The target is a low molecular weight protein-tyrosine-phosphatase from Vibrio taketomensis, a member of an enzyme family that removes phosphate from tyrosine. The binder is a helical miniprotein of 71 residues.

Target sequence: MVESILIVCTANICRSPLAQVILADLLPNKQVLSAGVLVEDLALNKQGAANYCVSLAKRNGFDLSQHQAKPISKELIENADLILVMNHEQLEVVSKLASGARAKTLLFGQWIGQGDIFDPYGQDMLSFERCYKTLKKAAHSWQRRLA

Starting binder: MKSKLDKAIDALEKFLEHPGDDDFLDEQIDLLLSVLEENGFSEEFKKDVREKSKEDPQEAYDYLKLLREII

Predicted complex (target, then binder):
């Protein structure tokens, strides 16, 4: 039984925080956390969500104003029942960080026919809006399989 | 009647208790890959699963158990 879900992106400042709040709303009886594979490498520990992501979340009824970027860790991986990554590169990184991680790691976009979910960072608000719509579609696909 | 997924789980469970038959393992990995194909997993993902499952058959078993929960 999947009780704990860890959502992973690169920096944990947009894609995974947005996916986290969307999926947590859809699965209120499950624990949904997020982390980033390069948070330590990029010196982003406790960094807030990107401004466009905070604004976009607010427009859609979510609050990311208190989000703090969290580095992925062996403990987070071990405590998760399911790990959802945004692309195949992140899947490879996660699988090497803890024994058994690969077998509980899938793409967040697995069920919506897109596979990888593109990082909107450094682009305009329209790109962030497209990413949000993709994340929402993916989250609903996971709700249908996990609820 | 047991699904393809359930048959592969049962077979890999027995293999893990009594390993040593590589042809039997390959057959169960092929069943896992067939389940992945039927459920729209990419060729890249299937290739990775095949490689890792041959290295560590416990991973094939764990994948199938997860897939049973979500398919």
């Amino acid at each position: 039984m999947v009780e704990s879900i860890l959502i992973v992106c690169t920096a944990n400042i947009c894609r995974s925080p947005l996916a986290q709040v969307i999926l947590a709303d859809l699965l209120p009886n499950k624990q949904v956390l997020s982390a980033g594979v390069l948070v330590e490498d990029l010196a982003l520990n406790k960094q807030g969500a990107a401004n466009y992501c905070v604004s976009l979340a607010k427009r859609n009824g979510f609050d990311l104003s208190q989000h703090q970027a969290k580095p992925i860790s062996k403990e987070l991986i071990e405590n998760a029942d399911l790990i959802l990554v945004m692309n195949h590169e992140q899947l490879e990184v996660v699988s090497k960080l803890a024994s058994g991680a690969r077998a509980k790691t899938l793409l967040f976009g697995q069920w919506i026919g897109q596979g990888d979910i593109f990082d909107p960072y450094g682009q305009d608000m329209l790109s962030f809006e497209r990413c949000y719509k993709t994340l929402k579609k993916a989250a609903h696909s996971w709700q249908r399989r996990l609820a | 009647m047991k699904s393809k997924l359930d048959k592969a789980i049962d077979a890999l469970e027995k293999f893990l208790e009594h390993p040593g038959d590589d042809d039997f393992l390959d057959e169960q990995i092929d069943l896992l890959l067939s389940v992945l194909e039927e459920n729209g997993f990419s060729e890249e993902f299937k290739k990775d699963v095949r490689e890792k499952s041959k290295e560590d058959p416990q991973e094939a078993y764990d994948y199938l158990k997860l897939l049973r929960e979500i398919i």

The site centers on a strand of the target that includes Leu106. Around it lie a helix carrying His88, Leu91 and Glu92, a short helical stretch from Arg102 to Lys104, a loop with Gln110 and Trp111, and a helix bearing Trp142 and Arg145. The binder faces this surface with its third and fourth helices and the loop holding Phe41.

All structures and binding outcomes here come from computed predictions of the interface, and none is measured. Each variant is made from the working design, the best so far, and compared with it. Substitutions are always in the binder.

One would expect the Leu66Gly variant to bind far more weakly than the starting design. Leu66, on the fourth helix, nestles against the target's Leu82, Lys104 and Leu106, and with glycine there the complex cannot be modelled reliably. Glycine offers no side chain and tends to destabilize helices, either of which could explain the loss. Leucine stays.

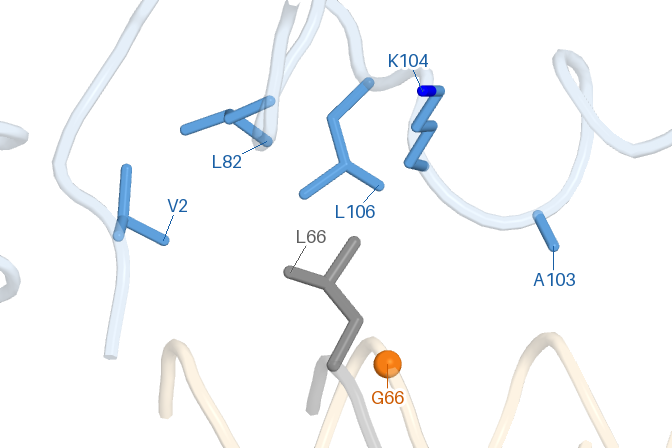
Leu66Gly near the target's Leu82, Lys104 and Leu106, with the old side chain in gray, the new residue in orange and target residues in blue. Throughout, dashed lines are the polar contacts of just the one model drawn; only those that persist from model to model count as bonds in the text.

Tyr63Arg strengthens predicted binding. On the fourth helix, tyrosine hydrogen-bonds to the backbone of the target's Arg102 and leans on Arg102 and Ala103. Arginine keeps the bond and the Ala103 contact but gives up the packing against Arg102, while the binder's Ile70 slips off Trp111. These contacts do not explain the gain, though a positive side chain may suit exposed backbone oxygens. Arg63 joins the working design.

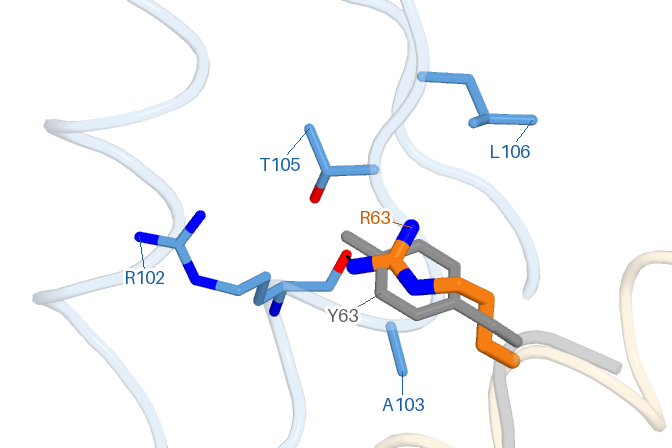
Tyr63Arg beside the target's Arg102 and Ala103.

With Asn39Leu, Lys52Gln and Arg63Tyr together, the modelled hold on the target is looser. Asn39, on the second helix, only grazes the target's Gln110 and Trp111, while Lys52, on the third, lies against Arg102 despite their shared positive charge. No dependable arrangement emerges for the variant. Undoing Arg63 probably contributes, but the effects cannot be separated, and all three are dropped.

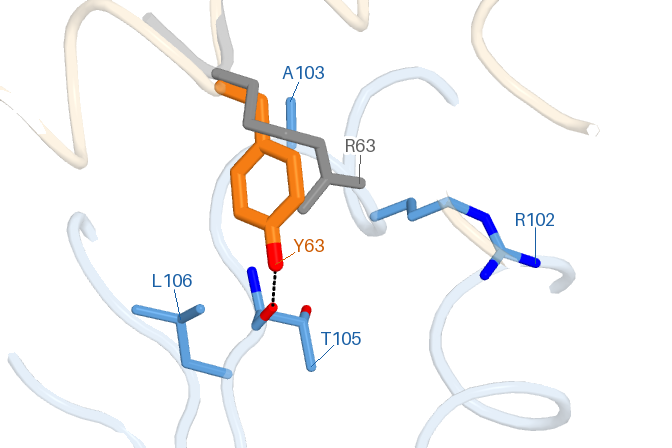
Arg63Tyr near the target's Arg102, Ala103 and Thr105.

The Asp23Glu variant should bind about as tightly as the working design, according to the prediction. This second-helix position makes no lasting contact with the target in either form, and the substitution preserves its charge. Aspartate stays.

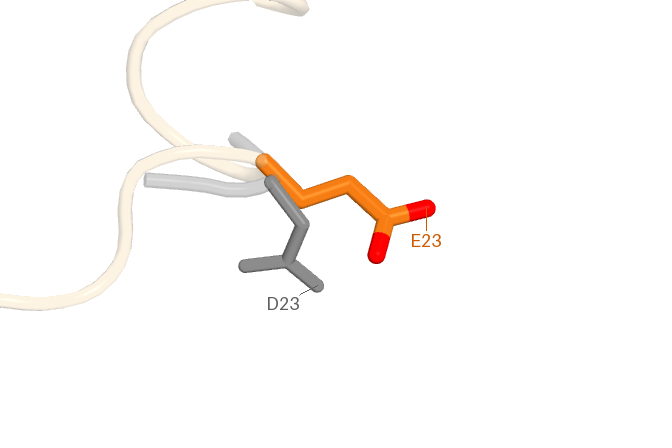
Asp23Glu, with no target residue close enough to draw.

Combining Asp23Glu, Asp48Phe and Arg63Tyr sharply weakens predicted binding, leaving the binder's placement uncertain. Asp48, on the third helix, forms a salt bridge with the target's Arg102, although it also sits near the like-charged Glu92. Phenylalanine cannot make that bridge. Since Asp23Glu is neutral alone, suspicion falls on the other two substitutions, and none is kept.

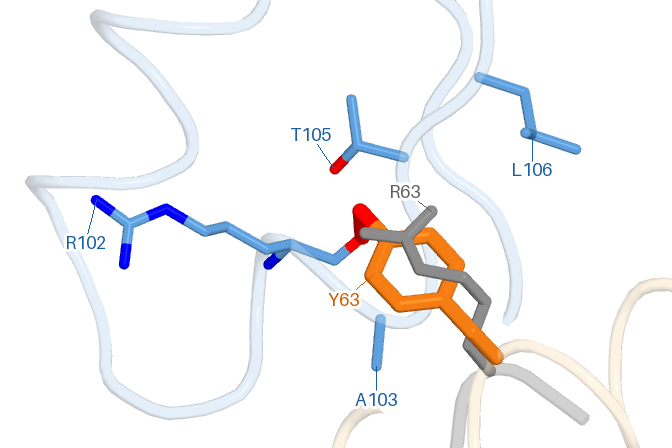
Arg63Tyr with the target's Arg102, Ala103, Thr105 and Leu106.

Judged against the working design, a variant with Lys52Arg, Arg63Asp and Glu69Asp has a much looser predicted hold. The model finds no convincing way to seat it. Aspartate at 63 is short and cannot donate a side-chain hydrogen bond to the target's Arg102 backbone, making it a plausible culprit. However, Lys52Arg also alters a contact with Arg102, and Glu69Asp shortens a fourth-helix residue touching the target's Met1. The set is discarded.

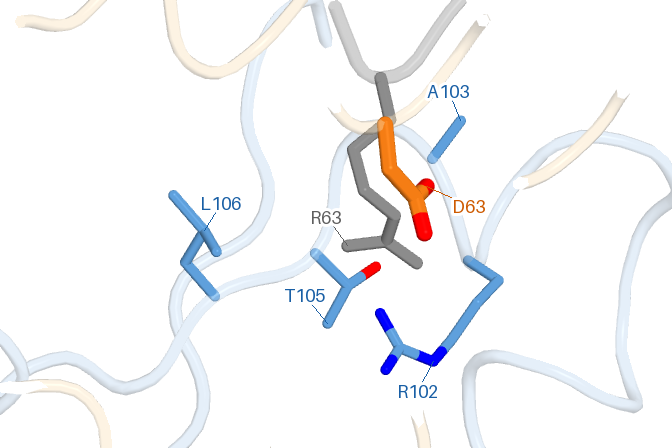
Arg63Asp next to the target's Arg102 and Ala103.

One would expect the Phe41Asn variant to bind about as well as the working design. The loop phenylalanine covers the target's Leu106, Gln110 and Trp111, whereas asparagine makes a hydrogen bond to Gln110. Other contacts shift too: the binder's Leu36 backbone bonds to Gln110, Phe45 reaches Leu107 and Asp48 meets His88, while Leu66 leaves Leu82 and Ile70 loses its backbone bond to Arg145. The gains may offset the losses. Phe41 is retained.

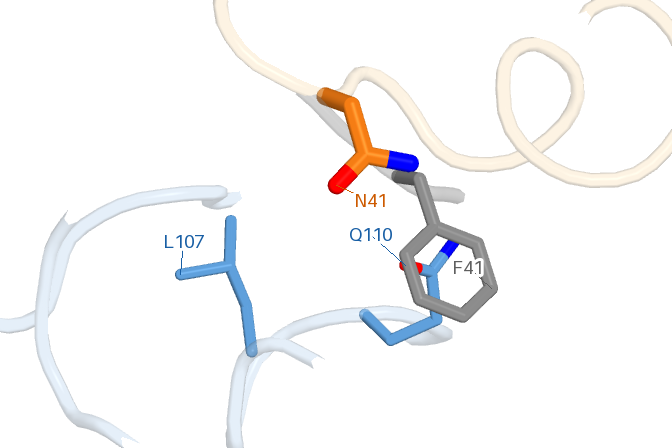
Phe41Asn by the target's Leu107 and Gln110, with the old binder laid onto the new pose.

Glu59Tyr improves predicted binding. Both side chains rest against the target's Arg102 and Ala103 from the fourth helix, but a ring may offer them a broader surface. The binder's Arg63 also gains hydrogen bonds to the backbone of Ala103 and Thr105, and Glu69 gains one to the backbone of Met1, suggesting that the whole helix sits better. Tyr59 is carried forward.

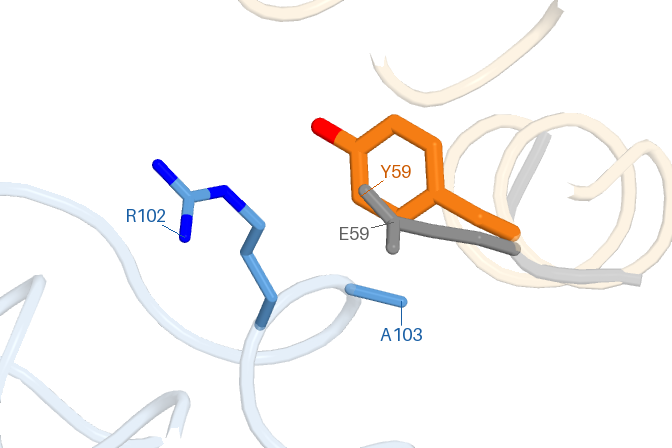
Glu59Tyr alongside the target's Arg102 and Ala103.

The Glu44Asp variant's computed grip is neither firmer nor looser. This third-helix glutamate touches the target's His88 in the starting design, but has no persistent contact in the working design. The shorter aspartate has none either, so Glu44 stays.

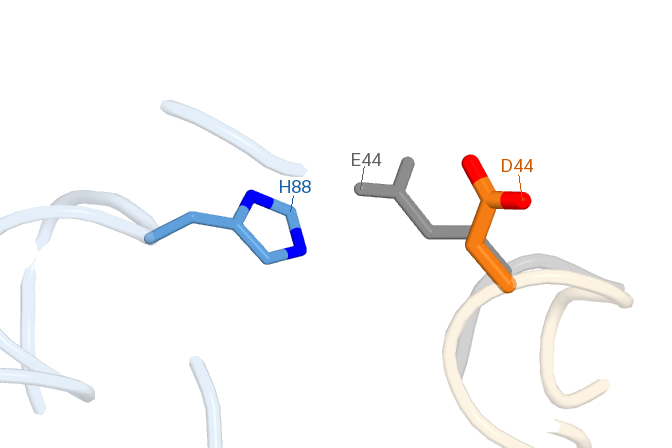
Glu44Asp near the target's His88.

The Phe45Asn variant is expected to bind more weakly. Phe45 extends from the third helix onto the target's Leu106, while the small, polar asparagine finds no stable partner. The binder's Ile70 regains contact with Trp111, but that apparently cannot make up for uncovering a hydrophobic patch. Phenylalanine remains.

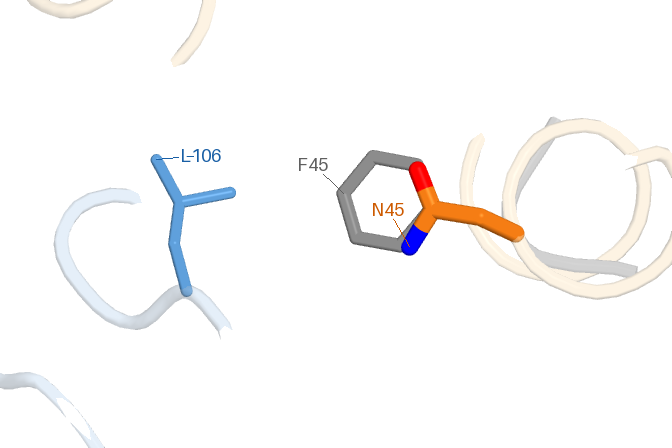
Phe45Asn facing the target's Leu106.

Phe41Ala greatly weakens predicted binding. Where the ring spans the target's Leu106, Gln110 and Trp111, alanine merely brushes Gln110. The binder's Ile70 picks up Leu146 but loses its backbone bond to Arg145. Unlike asparagine, alanine has no side-chain hydrogen bond to offer in exchange for the lost packing, which may be why it fares worse. It is not kept.

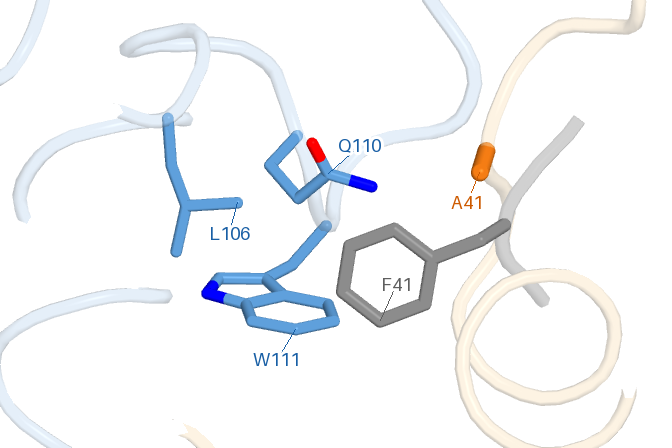
Phe41Ala with the target's Leu106, Gln110 and Trp111.

With Lys52Arg, Asp62Ser and Leu66Arg, the predicted hold is far looser, and no trustworthy complex results. Asp62, on the fourth helix, has only glancing contact with the target's Ala103, and Lys52Arg keeps a positive charge beside Arg102. Leu66Arg seems the likeliest problem, since it puts a charge where leucine fits against Leu82 and the positive Lys104. That would agree with Leu66Gly, though it is not isolated here. The working design stands.

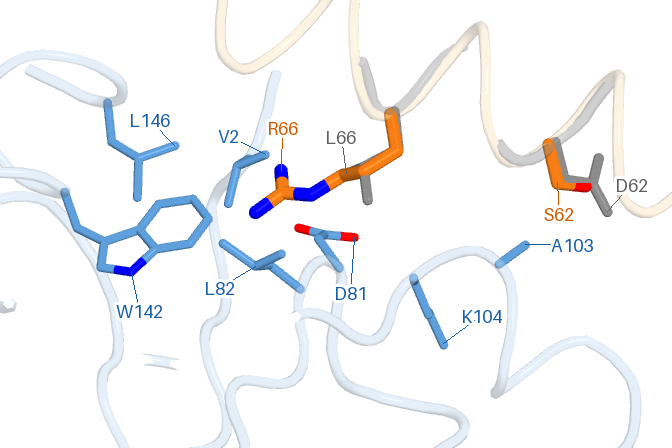
Leu66Arg and Asp62Ser near the target's Leu82, Ala103 and Lys104, with the variant laid onto the earlier design's pose.

One would expect the Ala11Gly variant to bind more tightly. Position 11, in the first helix, has no sustained contact with the target before or after, and the only interface change is the loss of the backbone bond from the binder's Ile70 to Arg145. The contacts leave this gain unexplained. Gly11 enters the working design.

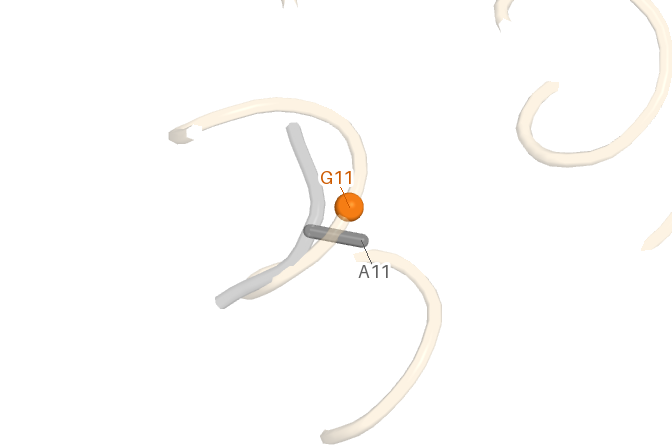
Ala11Gly, with no target residue within drawing range.

Leu67Ile weakens predicted binding. Neither residue engages the target consistently, so the cause may be indirect. Isoleucine branches close to the backbone and could disturb the fourth helix right beside Leu66. Leu67 stays.

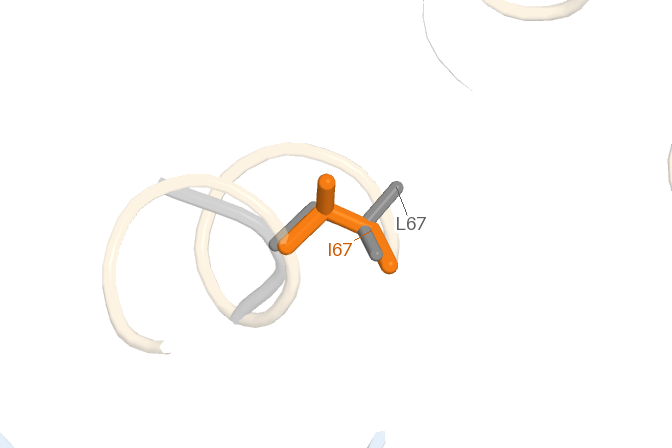
Leu67Ile, with no target residue near enough to show.

Against the working design, the Ile70Val variant's modelled hold is essentially unchanged. Both residues lie against the target's Trp142 at the end of the fourth helix. With valine, the backbone bond to Arg145 returns, the binder's Leu66 touches Leu106 and Ile71 reaches Trp111, without a clear net benefit. Ile70 is retained.

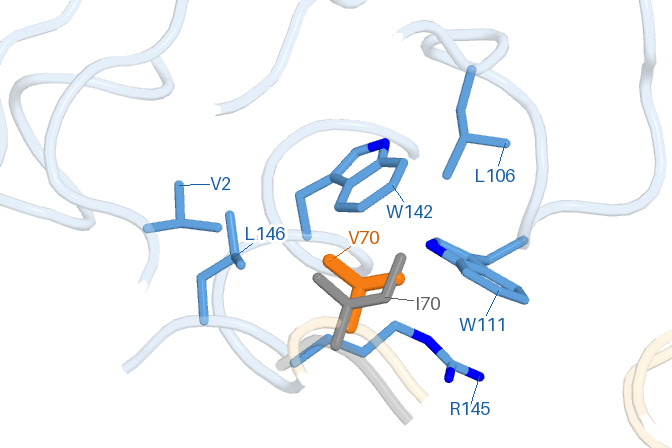
Ile70Val among the target's Trp111, Trp142 and Arg145.

A variant combining Glu44Tyr, Tyr59Phe and Ile70Val is expected to bind more tightly. Where Glu44 has no regular partner, tyrosine lies against the target's His88 and Leu91 and hydrogen-bonds to Glu92. Phe59 keeps the contacts with Arg102 and Ala103, and Val70 keeps Trp142. Nearby, the binder's Phe45 gains Leu91 and Leu107, while Asp48 settles against Arg102 and is no longer close to Glu92. The new contacts make Tyr44 an appealing explanation, but it is never tested alone. All three substitutions are carried forward.

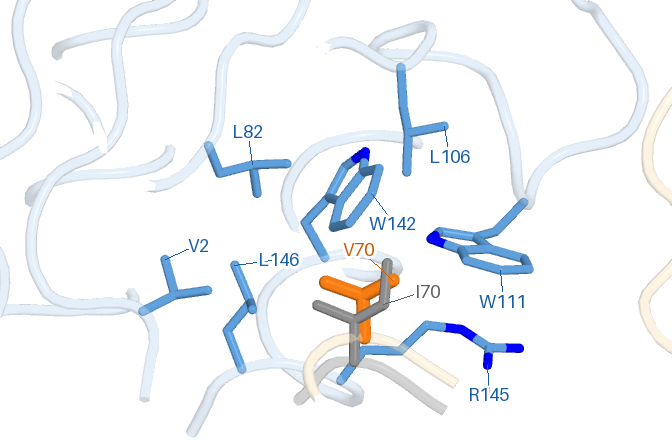
Ile70Val with the target's Leu106, Trp111 and Trp142.

In this background, Phe41Asn sharply weakens predicted binding. Asparagine again trades packing against the target's Leu106, Gln110 and Trp111 for a hydrogen bond to Gln110. This time the binder's Tyr44 loses Leu91 and its bond to Glu92, Phe45 also loses Leu91, and Asp48 is near Glu92 once more. New Trp111 contacts from Val70 and Ile71 do not compensate. Phe41 seems to support the contacts the third helix has since acquired, which could explain why a once neutral substitution is now costly. Phe41 stays.

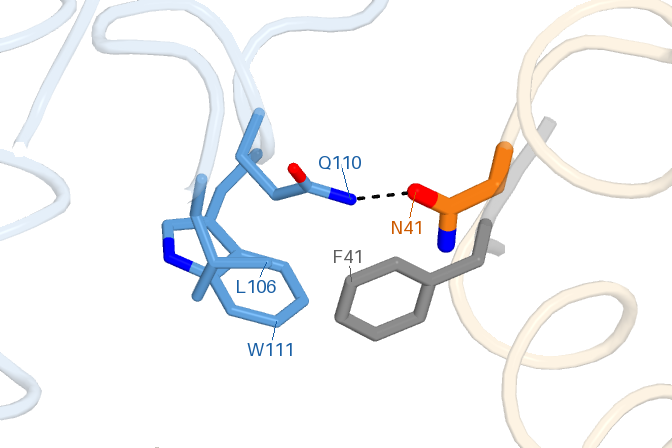
Phe41Asn beside the target's Leu106, Gln110 and Trp111.

With Asn39Ile, Phe45Trp and Asp48Tyr, the computed grip is much looser, and the binder cannot be placed with confidence. Asn39 only skims the target, but Phe45 fits against its Leu91, Leu106 and Leu107, where tryptophan may be too bulky. Tyrosine at 48 also forfeits the salt bridge to Arg102. The blame cannot be apportioned, and none is kept.

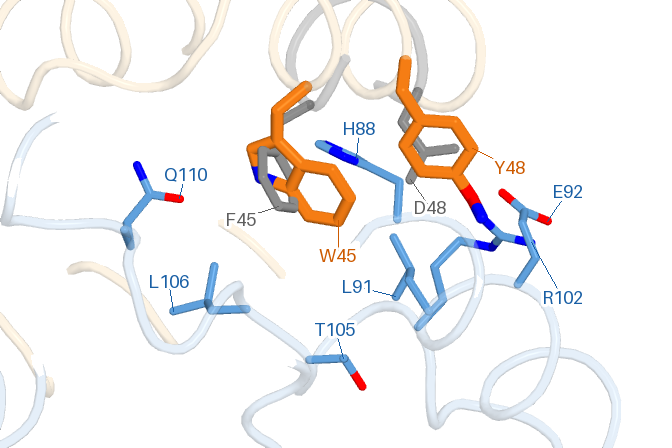
Phe45Trp and Asp48Tyr near the target's Leu91, Glu92, Arg102 and Leu106.

The best design overall differs from the start by Ala11Gly, Glu44Tyr, Glu59Phe, Tyr63Arg and Ile70Val. It is predicted to bind far better, with a confidently modelled interface.

Final binder: MKSKLDKAIDGLEKFLEHPGDDDFLDEQIDLLLSVLEENGFSEYFKKDVREKSKEDPQFAYDRLKLLREVI

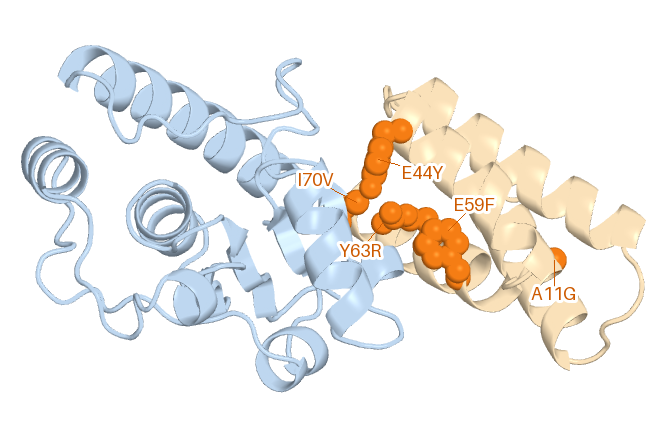
The final complex, with the target in pale blue, the binder in pale orange and the side chains that differ from the start as orange spheres.

For this target, the predictions favor a hydrophobic center around its Leu106, supplied by the binder's Phe41, Phe45 and Leu66. Shrinking these residues is generally costly, and the one exception, asparagine at 41, does not carry over to a later design. At position 70, either isoleucine or valine serves against the target's Trp142.

Around that center, they favor an aromatic ring at 59 against the target's Arg102 and Ala103, and arginine at 63 to hydrogen-bond with the neighboring backbone. Tyrosine at 44, reaching His88, Leu91 and Glu92, and aspartate at 48, paired with Arg102, also look worth keeping, though their support comes from combined substitutions. The modelled results argue against small or charged residues at 66, aromatics in place of Asp48, giving up Arg63, and isoleucine at 67, even though that position has no steady contact with the target.